# Editing a minibinder against a phage head-tail adaptor

The target is the bacteriophage SPP1 head-tail adaptor, from an uncultured Caudovirales phage.

Target sequence: MSNIAISSPFLRAFTHATVTVGTSASTVLDAAITPARRISVIVQNQHATAVITVRFSESGTDGFQVKAGETISLDNYNGHIRCSSDTASTPVHIAFATA

Starting binder: SAEEVKAELKVVRAQLKKIHAELVEALEKGKKDGSYSEEDVDYMEELIYDADTAIRAINLFVQSTASEAELEEKKEEMQGYVKFFREVLAQ

This is the structural model for those sequences.
Amino acid sequence: MSNIAISSPFLRAFTHATVTVGTSASTVLDAAITPARRISVIVQNQHATAVITVRFSESGTDGFQVKAGETISLDNYNGHIRCSSDTASTPVHIAFATA
Amino acid sequence: SAEEVKAELKVVRAQLKKIHAELVEALEKGKKDGSYSEEDVDYMEELIYDADTAIRAINLFVQSTASEAELEEKKEEMQGYVKFFREVLAQ
Repeated sequence: MSNIAISSPFLRAFTHATVTVGTSASTVLDAAITPARRISVIVQNQHATAVITVRFSESGTDGFQVKAGETISLDNYNGHIRCSSDTASTPVHIAFATA
Repeated sequence: SAEEVKAELKVVRAQLKKIHAELVEALEKGKKDGSYSEEDVDYMEELIYDADTAIRAINLFVQSTASEAELEEKKEEMQGYVKFFREVLAQ
């Protein structure tokens, strides 16, 4: 390894995009491979009326309900985020930022 | 099409997964044989986090409703990261 580090092109910014969530649970954000780093996560239900269920495990049906237009925020969370909706084709905005 | 760019992003994701494993291996070797200073270890740990972040970003974008133009911009960004990581590993 050289003593001179090559300058990294990475910028600290939110990575964010909208995904379409169906009635079956799907993973919208994978767990970190290297979880020691602080990660902030934001999940917004962008539907007008649907209720989504946000789950933090790889399996199971229980989770936090996020009503239409509502947002949840997580600090220091490196795990999976899985979502389902009571309504097909529910737009959900996902954002995460790393240090 | 957006689907075509998503397929290309999955190829870049495979490259980044291999790079992530190579960065981990390089860090472990440098720590074990004493060739890495504390500064070198910190630098490599940051790159491993960056590779993980890039993989997770691709995972988000391939399932997203992003436009073809947005996906193309993300692909070019990620290809730049691959080039950078390969330069580090070639040292």

All structures and outcomes here are computed predictions about the interface, not measurements.

1. On the binder's second helix, Tyr49 lies against target Thr34, Ala36 and Arg37, while Gln63 touches target Val19 and Val28 and hydrogen-bonds to the backbone nearby. Met78, on the third helix, has no steady contact. Would Tyr49 to Leu, Gln63 to Lys and Met78 to His compromise the binder's hold? Unlikely; the hold is predicted to tighten, and this variant becomes the reference, the design to beat. Leu49 keeps the Thr34 and Ala36 contacts, and His78 stays off the interface. Lys63 forms a salt bridge with target Asp30, a plausible contributor.

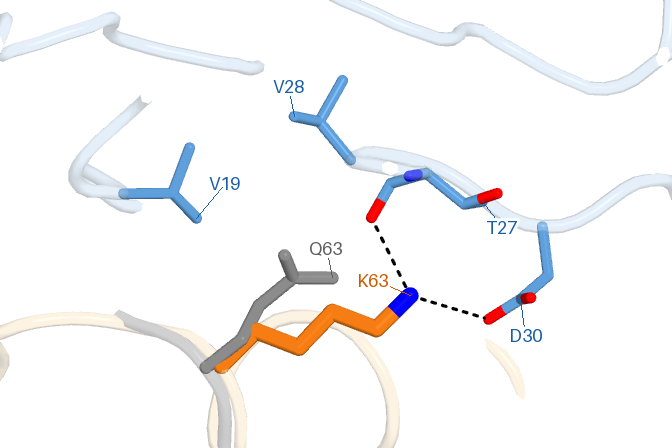
Gln63 to Lys beside target Val19, Thr27, Val28 and Asp30, with the old side chain gray, the new one orange and the target's residues blue. Here and below, any dashes link polar atoms that lie close in one sampled model; a bond that most other predictions lack is treated as absent in the text.

2. Along the same helix, Asp52 rests on target Ala32 and Ile33 and bonds to that loop's backbone, while Arg56 meets target Ala32 and Phe96. Are Asp52 to Glu and Arg56 to Met deleterious? No, they are predicted to be advantageous, and both join the reference. Glu52 forms a salt bridge with target Arg37. Met56 settles against target Leu29, Ile39 and Phe96, a greasy patch that probably prefers an uncharged partner.

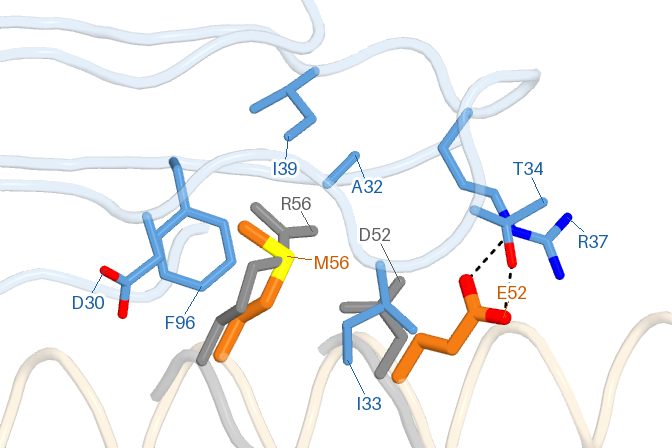
Arg56 to Met and Asp52 to Glu, with target Ile33, Thr34, Arg37, Ile39 and Phe96.

3. Leu49 now touches target Arg37 and Ala99, Met56 occupies its patch, and the third helix's Val88 grazes target Ile6. If we swap in Leu49 to Tyr, Met56 to Arg and Val88 to Ile, does the binder hold differently? Yes, its predicted hold is far weaker. Ile88 gains contact with Ile6 and Tyr49 meets target Thr98, but Arg56 gives up Leu29 and Ile39. Losing that hydrophobic contact may explain part of the drop.

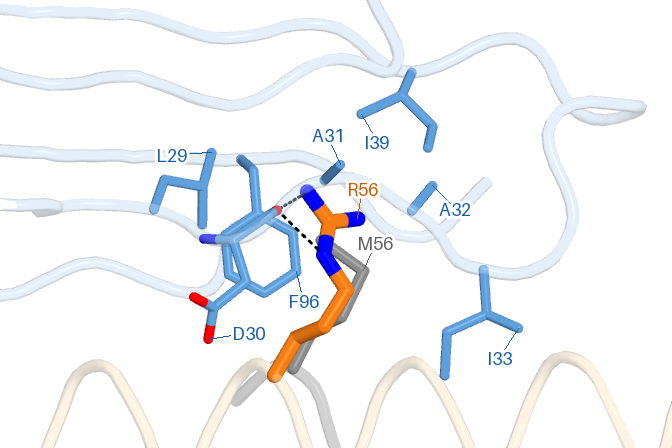
Met56 to Arg among target Leu29, Asp30, Ala32, Ile39 and Phe96.

4. At opposite ends of the second helix, Glu39 touches target Ile4 and Phe61 covers target Thr15 and Ala17. How do Glu39 to Asp and Phe61 to Leu affect the thermodynamic favorability of binding? It is predicted to go down. Asp39 loses contact and Leu61 only brushes Ala17. A broad ring probably covers this strand better than leucine can.

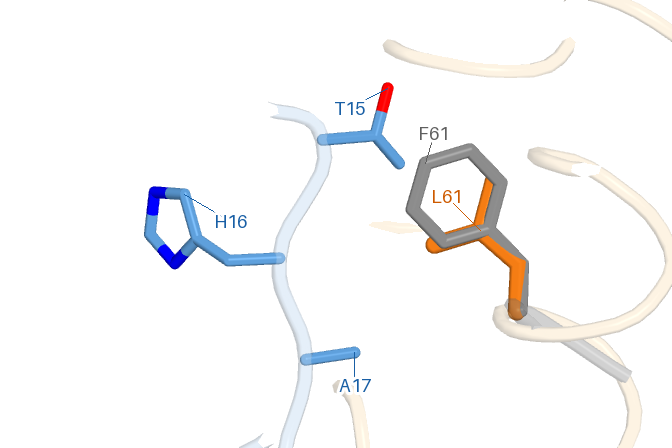
Phe61 to Leu over target Thr15, His16 and Ala17.

5. Also on the second helix, Tyr43 leans on target Ile4, and Leu60 nestles among target His16, Ala17, Ile94 and Phe96. What happens with Tyr43 to Arg and Leu60 to Asn? Binding is expected to deteriorate sharply. Arg43 keeps Ile4 and adds target Ala5, whereas Asn60 trades its packing for a hydrogen bond to target Val28's backbone. A polar amide seems a poor fit for this largely hydrophobic pocket.

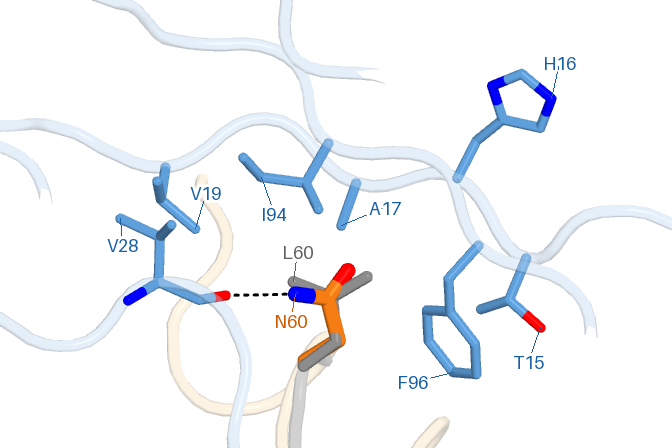
Leu60 to Asn amid target His16, Ala17, Val28, Ile94 and Phe96.

6. Glu39 touches target Ile4, Leu60 fills its pocket, and Thr65, in the binder's following loop, pairs backbone to backbone with target Thr18. How should Glu39 to Tyr, Leu60 to Arg and Thr65 to Ile compare with the reference? Predicted binding is severely impaired. The modelled placement is too uncertain to read contacts from, though burying a charge at position 60 is a reasonable suspect.

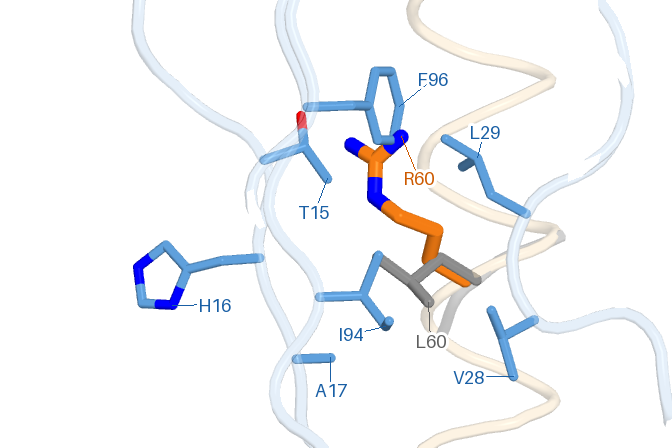
Leu60 to Arg, laid onto the reference's pose, near target Ala17, Leu29, Ile94 and Phe96.

7. Glu52 engages target Ile33, Thr34 and Arg37, while Glu87 on the third helix skims target Ile6. Would Glu52 to Ala and Glu87 to Met compromise the hold? Unlikely; it probably stays the same, so the reference stands. Both new residues make only faint contact. The Arg37 salt bridge looks dispensable, which points to Met56 as the likelier source of trial 2's gain.

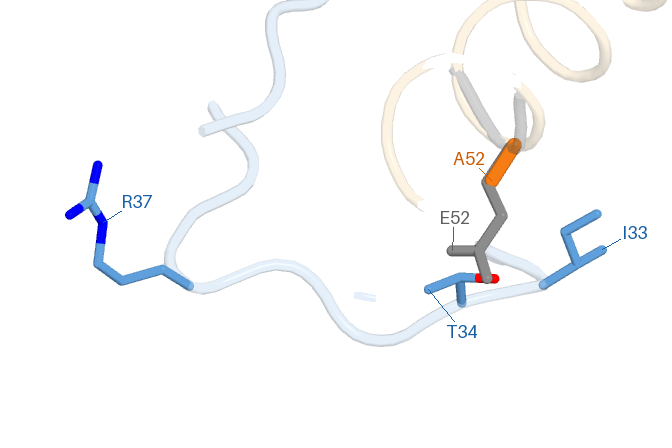
Glu52 to Ala beside target Ile33, Thr34 and Arg37.

8. His20 on the first helix grazes target Ile33, and Ile55 on the second presses against it. Phe84 on the third spans the target's loop from Ile6 to Phe10. Are His20 to Met, Ile55 to Lys and Phe84 to Asn deleterious? Yes, according to the prediction. Met20 gains contact with Ile33 as Lys55 mostly withdraws, and Asn84 leaves its loop altogether. Losing the ring's broad coverage is probably the main cost.

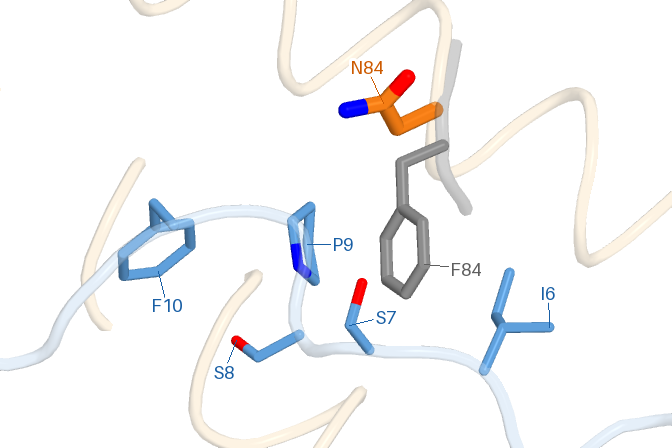
Phe84 to Asn along target Ile6, Ser7, Ser8, Pro9 and Phe10.

9. Ser64, just past the second helix, skims target Ala17 to Val19. Phe85 on the third helix meets target Phe10, and terminal Gln91 touches target Asn3. With Ser64 to Leu, Phe85 to Leu and Gln91 to Val, does the binder hold differently? Yes, it is predicted to lose much of its hold. Leu64 meets Ala17, Leu85 keeps Phe10, and Val91 loses contact. Binder Lys63 and Thr65 each lose a hydrogen bond, so a bulkier residue between them may disturb this turn.

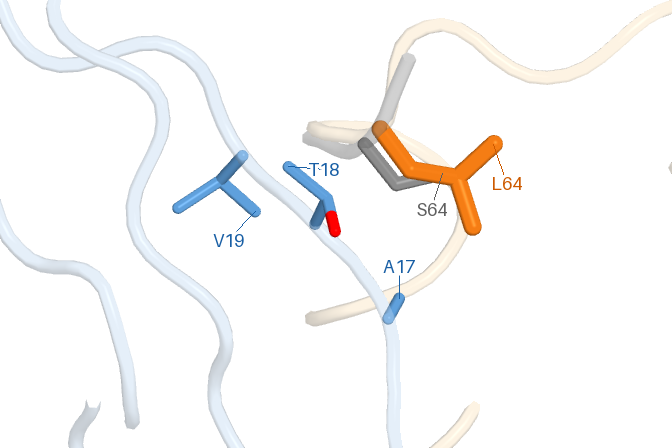
Ser64 to Leu beside target Ala17, Thr18 and Val19.

10. Asp40, early in the second helix, grazes target Met1 and Ile4. Leu49 touches target Arg37 and Ala99, and Glu52 pairs with Arg37. How do Asp40 to Glu, Leu49 to Asp and Glu52 to Asp affect the favorability of binding? It is predicted to be essentially unaffected, and none is kept. Glu40 and Asp49 contribute little contact, but Asp52 bonds to the backbone of target Ile33 and Thr34, perhaps compensating.

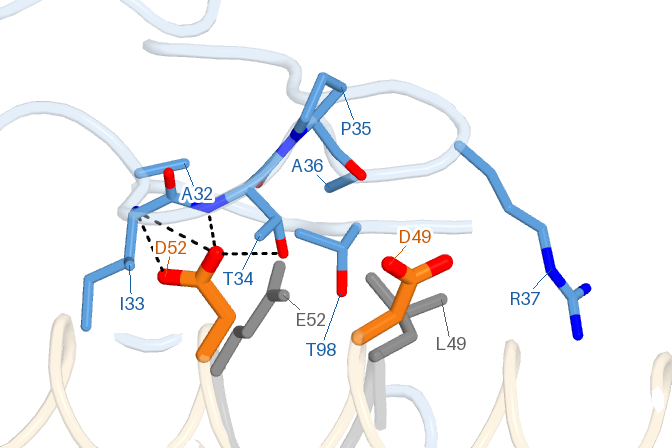
Glu52 to Asp and Leu49 to Asp along the target's Ala32 to Arg37 segment.

11. Tyr43 touches target Ile4, Glu52 engages target Ile33, Thr34 and Arg37, and Phe84 covers the target's Ile6 to Phe10 loop. What happens with Tyr43 to His, Glu52 to Asn and Phe84 to Tyr? Binding probably stays level, leaving the reference unchanged. His43 loses contact, and Asn52 bonds to the Ile33 and Thr34 backbone. Tyr84 retains Ile6, Ser8 and Pro9, suggesting that either ring serves here.

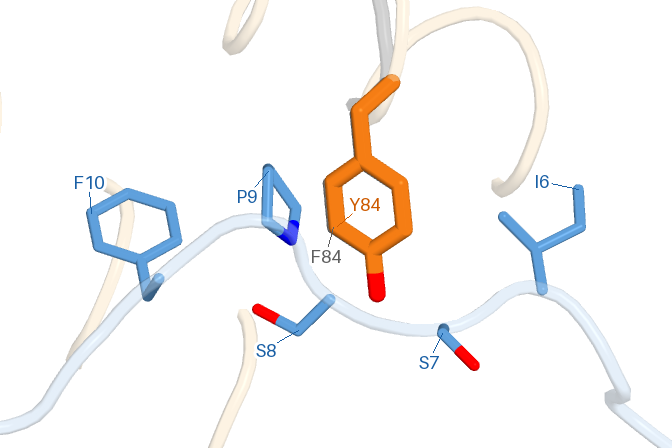
Phe84 to Tyr against the target's Ile6 to Phe10 loop.

12. Glu39 touches target Ile4, and Asn59, late in the second helix, hydrogen-bonds to target Asp30. How should Glu39 to Asp and Asn59 to Ser compare with the reference? Predicted binding is comparable, and neither is kept. Ser59 preserves the bond with its hydroxyl. Asp39 again loses contact, apparently harmlessly, which makes Leu61 the likelier culprit in trial 4.

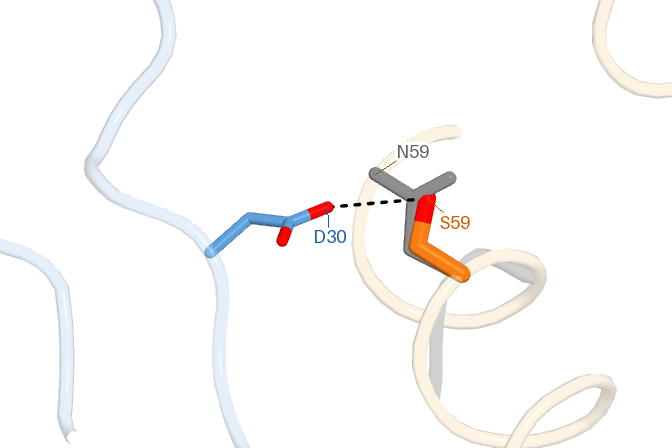
Asn59 to Ser beside target Asp30.

13. Leu49 touches target Arg37 and Ala99, its neighbor Asp50 meets target Phe10 and pairs with Arg12, and Met56 reaches target Leu29, Ile39 and Phe96. Would Leu49 to Phe, Asp50 to Met and Met56 to Ile compromise the hold? Yes, severely, in the prediction. Phe49 shifts toward target Thr98, Met50 cannot form the salt bridge, and Ile56 keeps only Phe96. Position 56 may need methionine's reach as well as its hydrophobicity, though any of these edits could contribute.

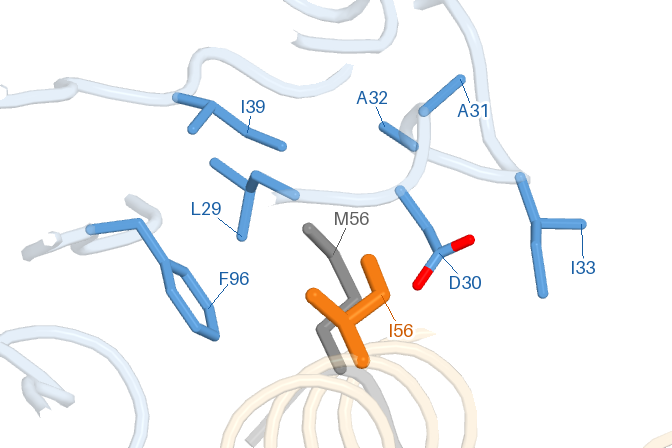
Met56 to Ile among target Leu29, Ala32, Ile39 and Phe96.

14. Glu52 pairs with target Arg37, Phe61 covers target Thr15 and Ala17, and Lys63 bonds to target Thr27 and Asp30. Are Glu52 to Asp, Phe61 to Met and Lys63 to Pro deleterious? Yes, predicted binding weakens. Asp52 recovers the backbone bonds it made in trial 10, but Met61 and Pro63 merely skim the target. The missing ring and a proline straining the helix end are both plausible causes.

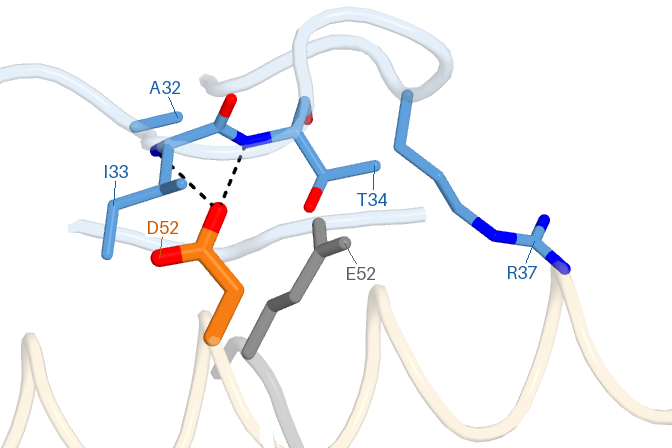
Glu52 to Asp with target Ala32, Ile33, Thr34 and Arg37.

15. Asp50 contacts target Phe10 and Arg12, and Leu60 sits among target His16, Ala17, Ile94 and Phe96. If we swap in Asp50 to Thr and Leu60 to Ala, does the binder hold differently? Yes, the computed hold is much weaker. Thr50 drops the salt bridge, and Ala60 scarcely reaches the pocket walls, probably leaving a cavity. The two losses cannot be separated here.

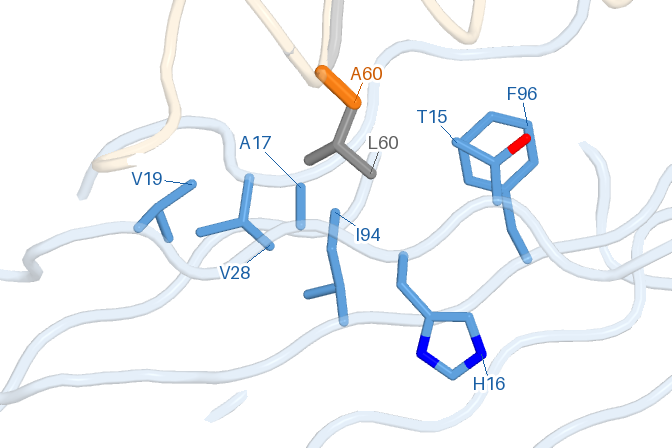
Leu60 to Ala amid target His16, Ala17, Ile94 and Phe96.

16. Ser37, in the binder's first loop, has no steady contact, while Leu60 fills its pocket and Phe85 meets target Phe10. How do Ser37 to Leu, Leu60 to Ile and Phe85 to Trp affect the favorability of binding? It is predicted to fall steeply. The binder shifts position, and none of the new residues holds a contact. Isoleucine's different branching or tryptophan's bulk may spoil the original fit.

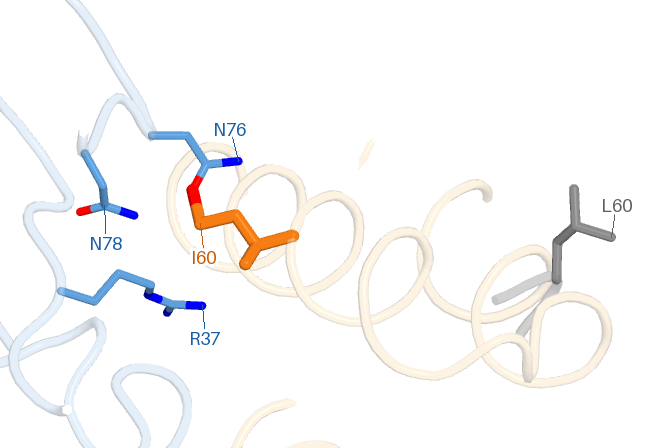
Leu60 to Ile, with the old binder laid onto the new pose, near target Arg37, Asn76 and Asn78.

17. Ile48 on the second helix grazes target Arg37, while Met56 and Leu60 flank target Phe96. What happens with Ile48 to Val, Met56 to Ile and Leu60 to Val? Binding is expected to deteriorate greatly. Val48 stays peripheral, Ile56 again keeps only Phe96, and Val60 touches its surroundings loosely. Side chains that branch next to the backbone probably lack the reach for these two sites, and they also favor helices less.

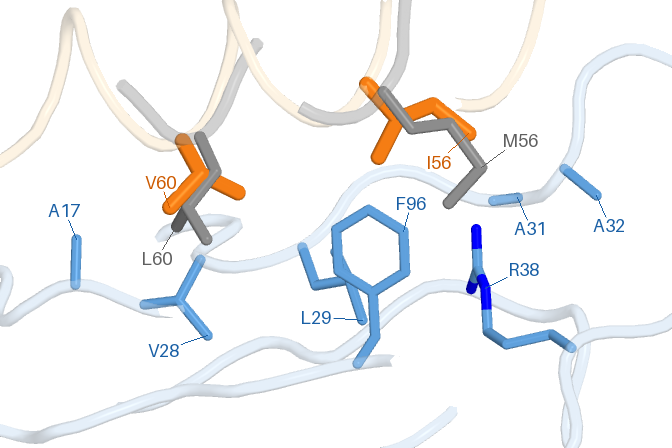
Met56 to Ile and Leu60 to Val near target Ala17, Val28, Leu29 and Phe96.

18. Asp40 grazes target Met1 and Ile4, Glu52 pairs with target Arg37, and Lys63 bonds to target Thr27 and Asp30. How should Asp40 to Tyr, Glu52 to Ser and Lys63 to Ile compare with the reference? Predicted binding improves, and all three are carried forward. Tyr40 rests on target Asn3, Ser52 bonds to the backbone of target Ile33 and Thr34, and Ile63 lies against target Val19 and Val28. Hydrophobic contact there may outweigh an exposed salt bridge, though no edit is isolated.

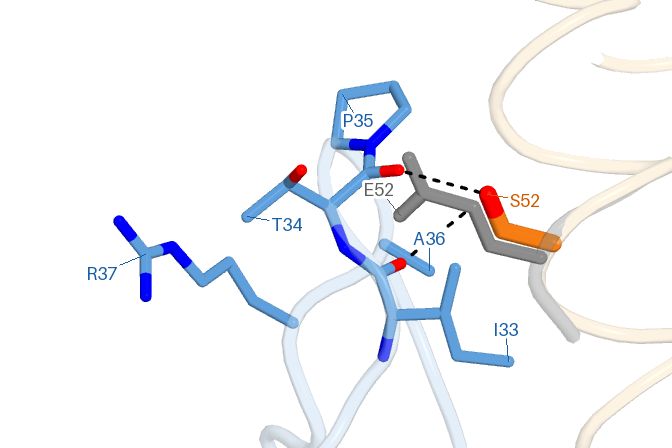
Glu52 to Ser along the target's Ile33 to Arg37 segment.

19. Leu49 now touches target Ala36 and Ala99, Ser52 holds its backbone bonds, and Leu60 meets target His16, Ala17 and Ile94. Would Leu49 to Tyr, Ser52 to Asp and Leu60 to Ile compromise the hold? Yes, the predicted loss is large. Asp52 keeps the bonds, but Tyr49 makes only glancing contact, and Ile60 moves over to target Leu29 and Phe96. This again suggests that the pocket favors leucine's shape, although Tyr49 may share the blame.

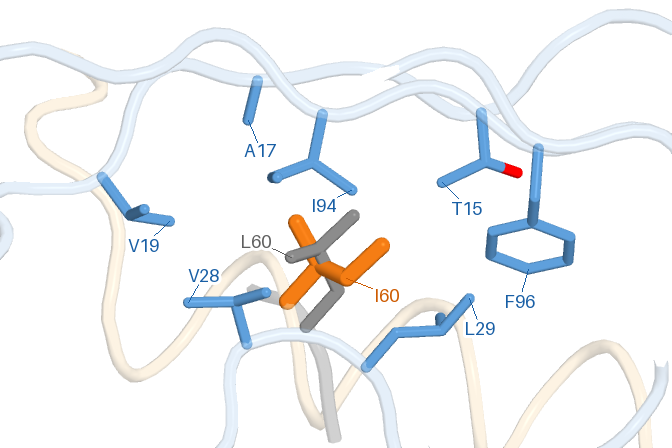
Leu60 to Ile among target Ala17, Leu29, Ile94 and Phe96.

The best design is trial 18's, with a confidently modelled interface and far better predicted binding than the start. It carries Tyr40, Leu49, Ser52, Met56, Ile63 and His78.

Final binder: SAEEVKAELKVVRAQLKKIHAELVEALEKGKKDGSYSEEYVDYMEELILDASTAIMAINLFVISTASEAELEEKKEEHQGYVKFFREVLAQ

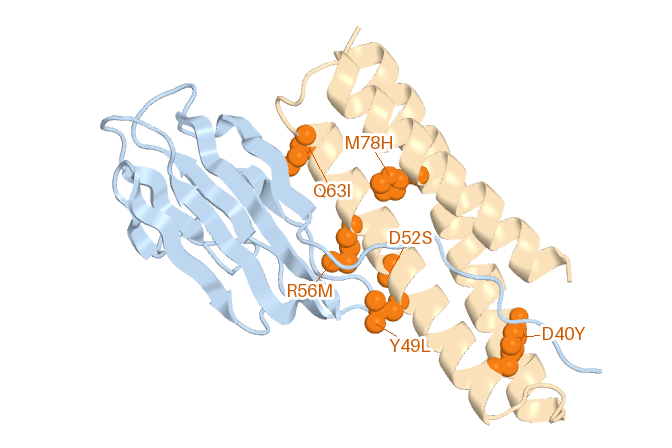
The whole final complex, with the target pale blue, the binder pale orange and side chains that differ from the start as orange spheres.

The predictions favor a hydrophobic face on the binder's second helix: Leu60 against target His16, Ala17 and Ile94, long, flexible Met56 near target Phe96, aromatic Phe61 over target Thr15, and Ile63 against target Val19 and Val28. On the third helix, they favor a ring at position 84 over the target's Ile6 to Pro9 loop. Binder Asp50, paired with target Arg12, and Thr65, bonded to target Thr18's backbone, also look worth keeping. Position 52 is forgiving, and a short polar residue there can bond to the target's backbone.

They disfavor replacing Leu60, even with isoleucine or valine, since every such variant fared far worse. Arginine or isoleucine at 56, proline at 63, bulk at 64 and a return to a ring at 49 also accompanied predicted losses, though always alongside other edits.